# Designing a minibinder for the flagellar protein FliJ

The target is the flagellar protein FliJ from Aquibium.

Target sequence: MTQRTERLRRLLRVQNKLTAMHEMRRAGLLNQANAADAEAAEIAARKDDAGSLSGLFPDLYERGITRAMEKRDGFVEAAAAEAGKIARENVRKDRIEQDFHASRRIDDRKAEEVSGLEAVERLISPRKA

Starting binder, 91 residues: MSDEEEIAELLAKARAKARASGIEPESDDGFPDGLEPLEASGKIDDPDDALGLFFDPDDEEDPELLSEYYSPEEIEEGRRRASRFVEWVNR

Predicted complex (target, then binder):
Amino acid sequence: MTQRTERLRRLLRVQNKLTAMHEMRRAGLLNQANAADAEAAEIAARKDDAGSLSGLFPDLYERGITRAMEKRDGFVEAAAAEAGKIARENVRKDRIEQDFHASRRIDDRKAEEVSGLEAVERLISPRKA
Amino acid sequence: MSDEEEIAELLAKARAKARASGIEPESDDGFPDGLEPLEASGKIDDPDDALGLFFDPDDEEDPELLSEYYSPEEIEEGRRRASRFVEWVNR
């Protein structure tokens, strides 16, 4: 019983770490999506620049914008998949945490029973100095 | 040697190998060091891969406990990935 409580504590720590690693990966994917969006905006700004060569090569700029937007969409989709994993891992974490507290409460009750029995034994077995 | 000491030795080897590859471990995560450099190096590209590293292989209660929260497929995949990580550390 006490060993189960310690194993659940360790598993909860592992689950917390896994959740944090998924959150870091999601944040990184969103940063990449923002960078791709900024790339698309930069190409669009260069396309509209009056001093640029964009008037000679409009298809090149359009393809560049399309590719950057496709990258952004890919990163957003991957971040959404990570968010799904995080949600699943949080449900699992909550269940492990509930079971840890239940197991610890059982251990505490058994410890109280032992302490109560020891107190009764002291009352019926007088101390000697 | 306890199982915690074996795991700590494995993680210490992984940190040394990551450092030799130019990857510096991060501090202050409150968990055994060594996973963050491995993630940056691409050796753990899915955080679920790390689950098997924290199994206690000699504790009979671990397989039963894990089955309460993880599917048999997740447990077996974690064991396979832990084996690949150990092989990488010892390479």

All structures and binding effects here are computed, and none has been tested by experiment.

## The binder's loops and central helices

Relative to the starting design, is the F31Y variant a tighter or a looser binder? Prediction: neither; affinity is about the same. The substitution adds a hydroxyl to an aromatic ring in a binder loop. Neither version settles into a reliable pose, so there are no contacts to compare, and the starting design stays.

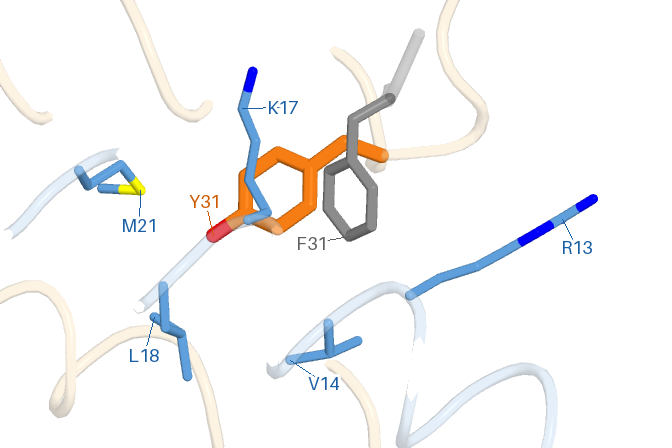
F31Y near target V14, K17 and L18, with the old side chain gray, the new one orange and target residues blue. These views use one predicted model apiece and draw its polar contacts as dashes; the text goes by what most predictions agree on, which may be fewer bonds.

Is E61G/Y70H a gain, a loss or neutral for binding? Prediction: a loss. Binder helix 4 gives up a glutamate for flexible glycine, and a loop tyrosine becomes the smaller histidine. With the pose still uncertain, contacts cannot explain the decline.

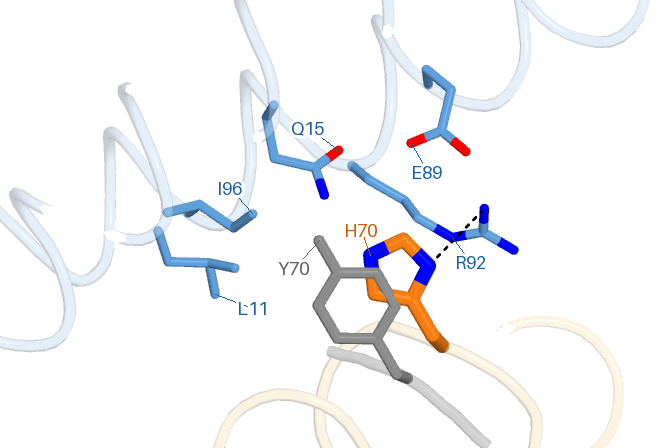
Y70H with target L11, Q15 and R92.

What happens to binding in the D48R/A50L variant? Prediction: it likely goes up. The model now places the binder with confidence. In its helix 3, R48 rests against target L18, a contact that suits arginine's long hydrocarbon stem, while L50 finds no consistent partner. Either change could be responsible, and both are carried forward.

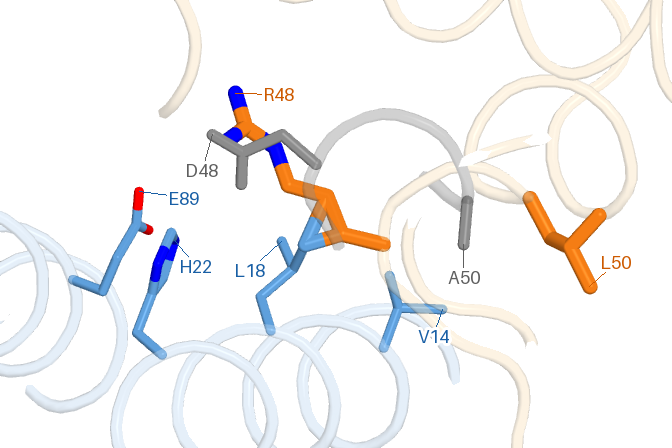
D48R/A50L near target V14, L18 and H22, with the old binder overlaid on the new pose.

Will the target be bound less tightly after E39Y/D49A/E61D? Prediction: no, more tightly. In binder helix 2, E39 had no stable contact, whereas Y39 lies against target M21 and R25 and hydrogen-bonds to R25. A49 stays out of contact, and D61 preserves the salt bridge to target R7. Tyrosine's ring and hydroxyl offer a plausible explanation, though it is not tested alone. This becomes the best design so far.

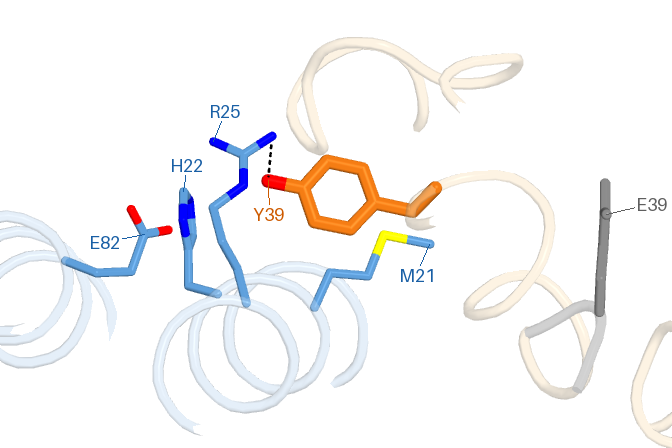
E39Y near target M21 and R25, with the old binder overlaid on the new pose.

Suppose D61E were introduced. What would happen to binding? Prediction: probably little change. Either acid in binder helix 4 packs against target R7 and pairs with its charge, so length seems unimportant here. That suggests the previous gain came from position 39 or 49. D61 stays.

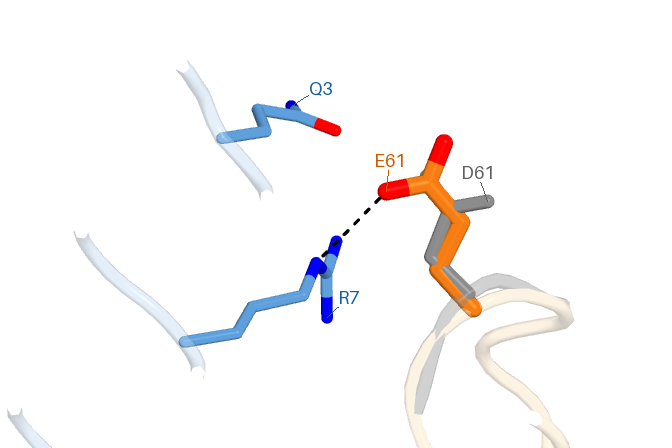
D61E with target Q3 and R7.

Does D33Q/P47L/F54R bind more tightly than the best design so far? Prediction: no, less tightly. Neutral Q33 still touches target K17 but cannot keep the loop's salt bridge to it. In binder helix 3, L47 contacts target K17, L18 and M21, losing proline's contact with H22. R54 only grazes target R10, where phenylalanine made a backbone hydrogen bond and also covered target V14. Each loss could contribute.

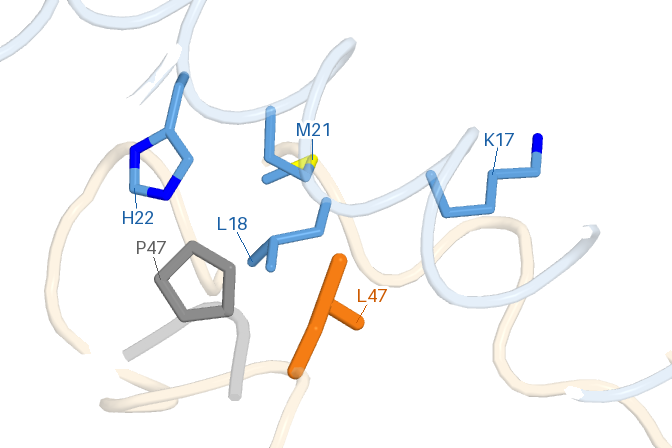
P47L with target K17, L18, M21 and H22.

Against the best design so far, is G30D/P32M/E36A tighter or looser? Prediction: neither. Binder loop position 30 remains out of contact, and M32 leans on target K17 as proline did. In helix 2, A36 keeps touching target M24 but gives up glutamate's packing and salt bridge with K17. That bridge may be dispensable, or another change may compensate. None of these substitutions is kept.

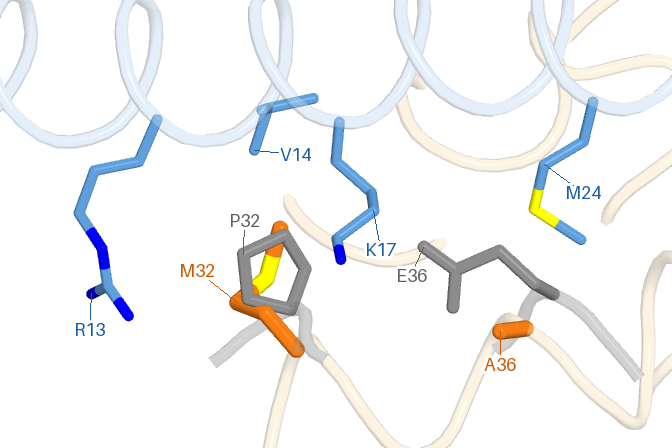
P32M/E36A with target V14, K17 and M24.

## Around the binder's helices 4 and 5

How would you label Y70K: gain, loss or neutral? Prediction: a large loss. Binder Y70, in the loop between these helices, packs against target L11 and R92 and hydrogen-bonds to Q15. With lysine there, the binder no longer has a dependable pose. This single substitution suggests that the tyrosine is an anchor: lysine lacks its flat ring and would bring positive charge near R92.

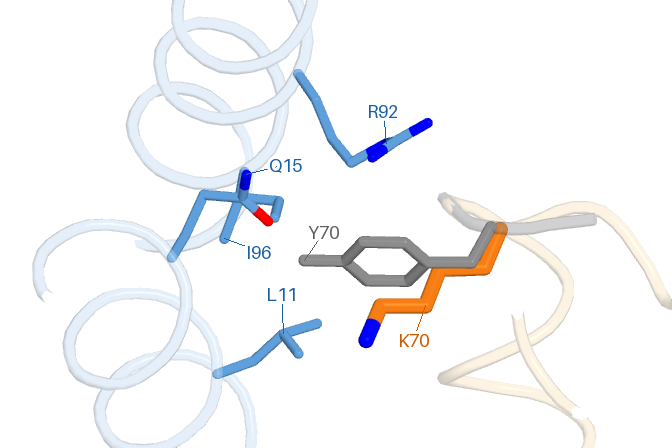
Y70K with target L11, Q15 and R92.

What does E36A/E74Y do to binding? Prediction: it likely goes down. In binder helix 5, E74 forms a salt bridge with target R92 while sitting near the like-charged E89. Y74 hydrogen-bonds to E89 but sacrifices the bridge. The pose shifts, A36 loses glutamate's contacts with target K17 and M24, and binder Y39 loses its hydrogen bond. Since E36A appeared in a neutral variant, E74Y is the likelier cause, though that is unproven.

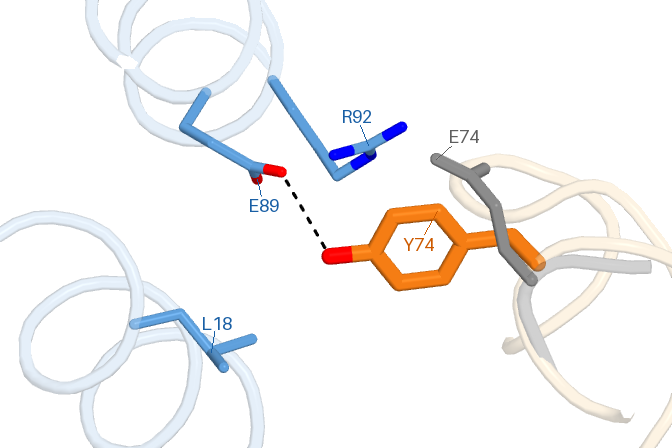
E74Y with target E89 and R92.

Will binding be weaker after P47D/E68L? Prediction: yes, weaker. Binder P47 sits against target L18, M21 and H22, but D47 retains only H22, consistent with a charged group suiting that greasy patch poorly. In helix 4, L68 keeps the backbone hydrogen bond to target R95 and removes a like charge near target D99, but forfeits the salt bridge to target R4.

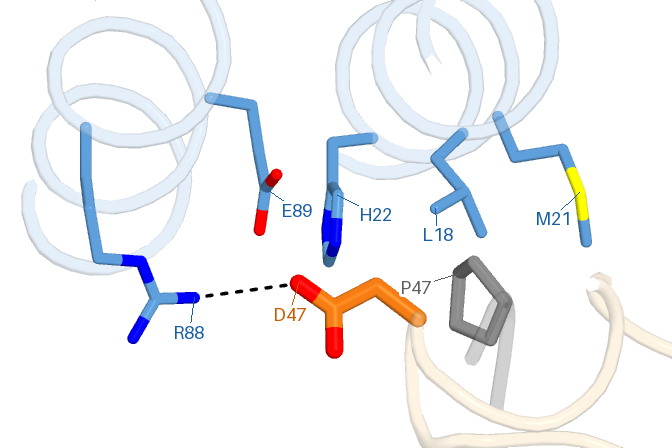
P47D with target L18, M21 and H22.

## Along the target's helix from R7 to R25

Suppose the binder carried Y39T/F55H. How would it fare? Prediction: binding would probably weaken. T39 loses tyrosine's contacts with target M21 and R25. Binder loop residue F55 covers target R10, L11 and V14, whereas the more polar H55 makes no lasting contact. Both replacements probably offer too little nonpolar surface, but their effects cannot be separated.

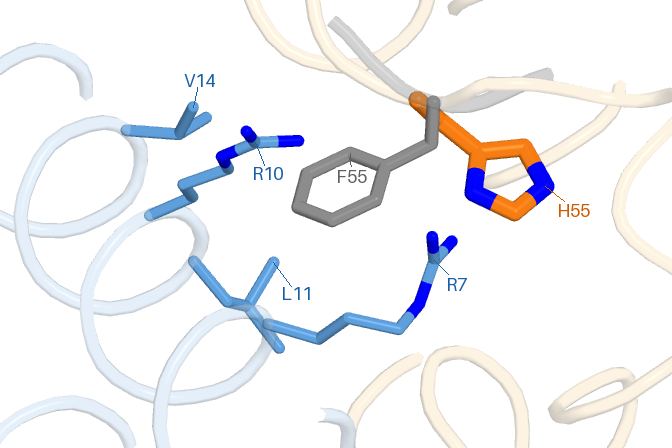
F55H with target R10, L11 and V14.

Does L35R/Y70V hold the target more tightly than the best design so far? Prediction: no, far less tightly. In binder helix 2, L35 only brushes target M21, and R35 has no steady partner. V70 scarcely reaches target R92 and loses tyrosine's contacts with L11 and Q15. R35 may contribute, but alongside Y70K this suggests that position 70 needs tyrosine's reach and hydroxyl, which a small hydrophobic residue cannot supply.

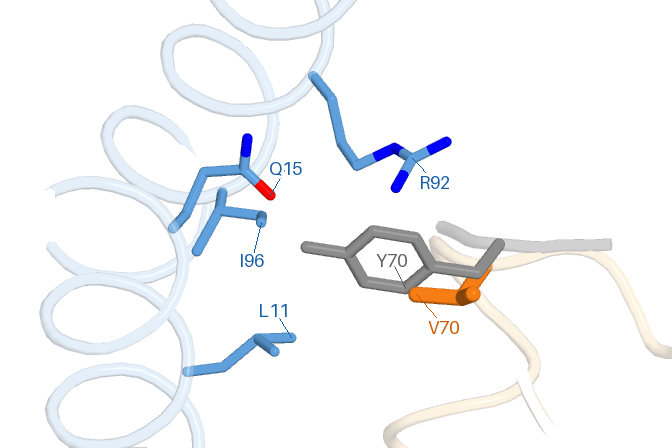
Y70V with target L11, Q15 and R92.

Is P47Y/L51V/D59W a tighter or a looser binder? Prediction: looser. Y47 touches target K17 in place of proline's L18, M21 and H22. Its helix 3 neighbor V51 packs against target L11 and V14 better than leucine did, but loop residue W59 loses aspartate's salt bridge to target R7. The local improvement, and new salt bridges to target R13, apparently fail to cover the losses.

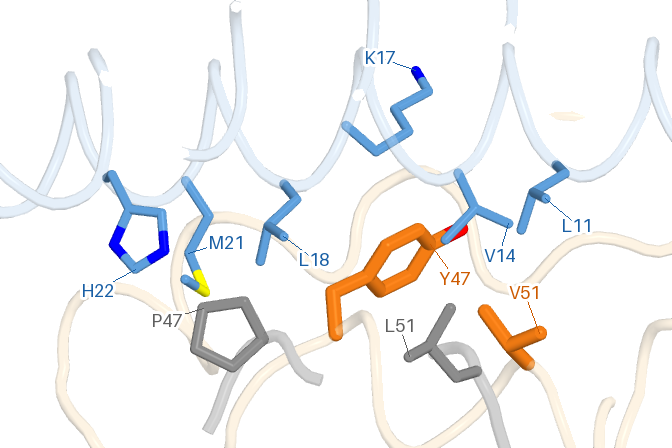
P47Y/L51V with target L11, V14, K17, L18, M21 and H22.

Does P32E/Y39L/E77R count as a gain, a loss or neutral? Prediction: a loss. Binder E32 drops proline's contact with target K17, despite its complementary charge. L39 keeps none of tyrosine's interactions with target M21 and R25, hinting that hydrophobicity alone is insufficient there. Position 77, in helix 5, has no regular partner before or after.

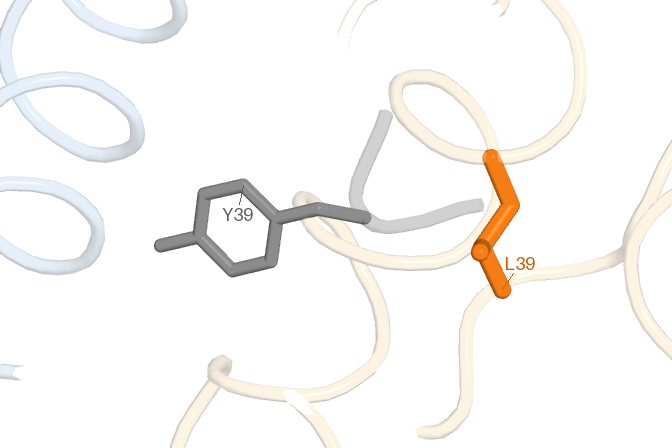
Y39L, with the old binder overlaid on the new pose and no target residue close enough to draw.

What happens to binding with P32M/F54Y? Prediction: it likely goes up. Where binder P32 touched only target K17, M32 packs against R13 and V14 and makes a backbone hydrogen bond to K17. Y54 preserves phenylalanine's contacts with target R10 and V14. Elsewhere, binder E4 gains a salt bridge to target R13, while binder D62 loses one to R10. P32M also appeared in a neutral variant, so methionine alone cannot be credited. The pair becomes the best design so far.

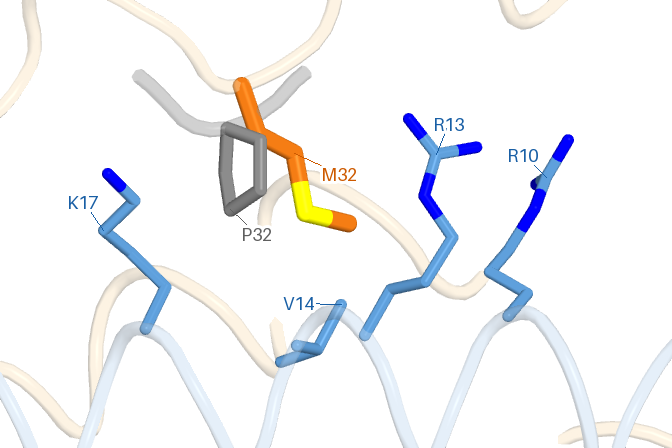
P32M with target R13, V14 and K17.

Will the target be held less tightly after E36M? Prediction: no, more tightly. Binder E36 forms a salt bridge with target K17 and touches M24. M36 gives up the bridge and nestles against A20, M21 and M24. The binder's nearby loop leaves target R13 and gains contacts with N16, K17 and A20. A long, flexible, nonpolar side chain seems to suit this patch, filling space that alanine could not. M36 is carried forward.

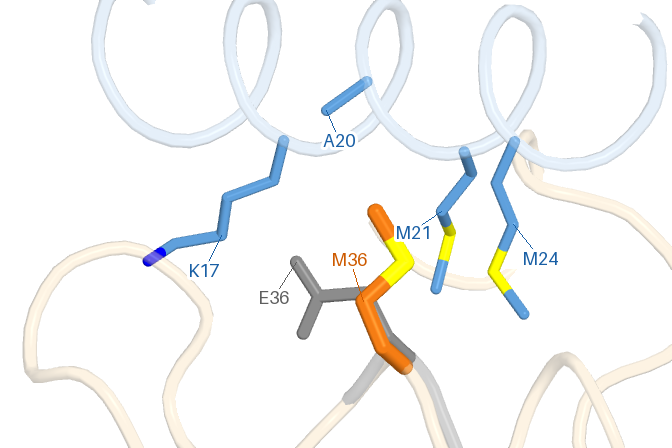
E36M with target K17, A20, M21 and M24.

Suppose D45V/E64D were introduced. What would binding do? Prediction: it would probably weaken. Binder loop residue D45 makes a backbone hydrogen bond to target R25, which disappears with valine, perhaps because the branched side chain changes the loop's shape. Position 64, in helix 4, stays out of contact. Binder F31 and M32 also lose the contacts they had just gained, and the pair is not kept.

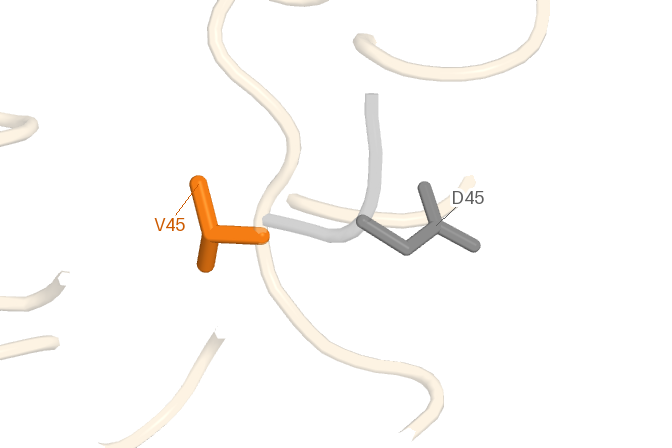
D45V, with the old binder overlaid on the new pose and no target residue close enough to draw.

## The whole interface

The best design overall carries P32M/E36M/E39Y/D48R/D49A/A50L/F54Y/E61D. It has a confidently modeled interface and is predicted to bind far better than the start.

Final sequence: MSDEEEIAELLAKARAKARASGIEPESDDGFMDGLMPLYASGKIDDPRALLGLYFDPDDEDDPELLSEYYSPEEIEEGRRRASRFVEWVNR

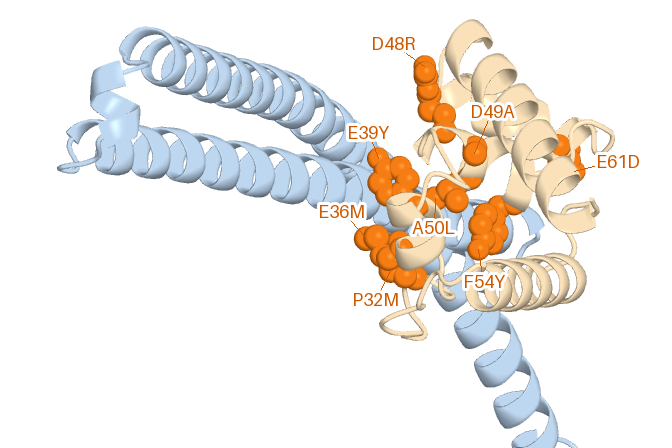
The final complex, with the target pale blue, the binder pale orange and side chains that differ from the start as orange spheres.

The predictions favor nonpolar coverage of the target's helix from L8 to M24. Binder M36 fits the A20, M21 and M24 patch, with M32 nearby, while compact P47 and L50 meet L18 and M21. Aromatic residues at binder positions 54 and 55 cover target V14, with F55 also reaching L11.

They also favor tyrosine where packing and hydrogen bonding meet. Binder Y70, spanning target L11, Q15 and R92, has the strongest support, and Y39 plays a similar role at M21 and R25. Binder Y69 contacts target L8, L11 and the stretch from R92 to D99, but is never varied.

Around this core, the models favor acids facing the target's positive charges: binder D59, D61 and D62 at R7, E68 at R4, E74 at R92 and D33 at K17. Either acid serves at position 61, while methionine beats glutamate at 36 despite the lost salt bridge.

The predictions argue most clearly against replacing binder Y70. They also discourage shrinking Y39, putting charged or more polar residues at 47, 54 or 55, and disturbing the D45 loop, although those changes are only seen in combination with others.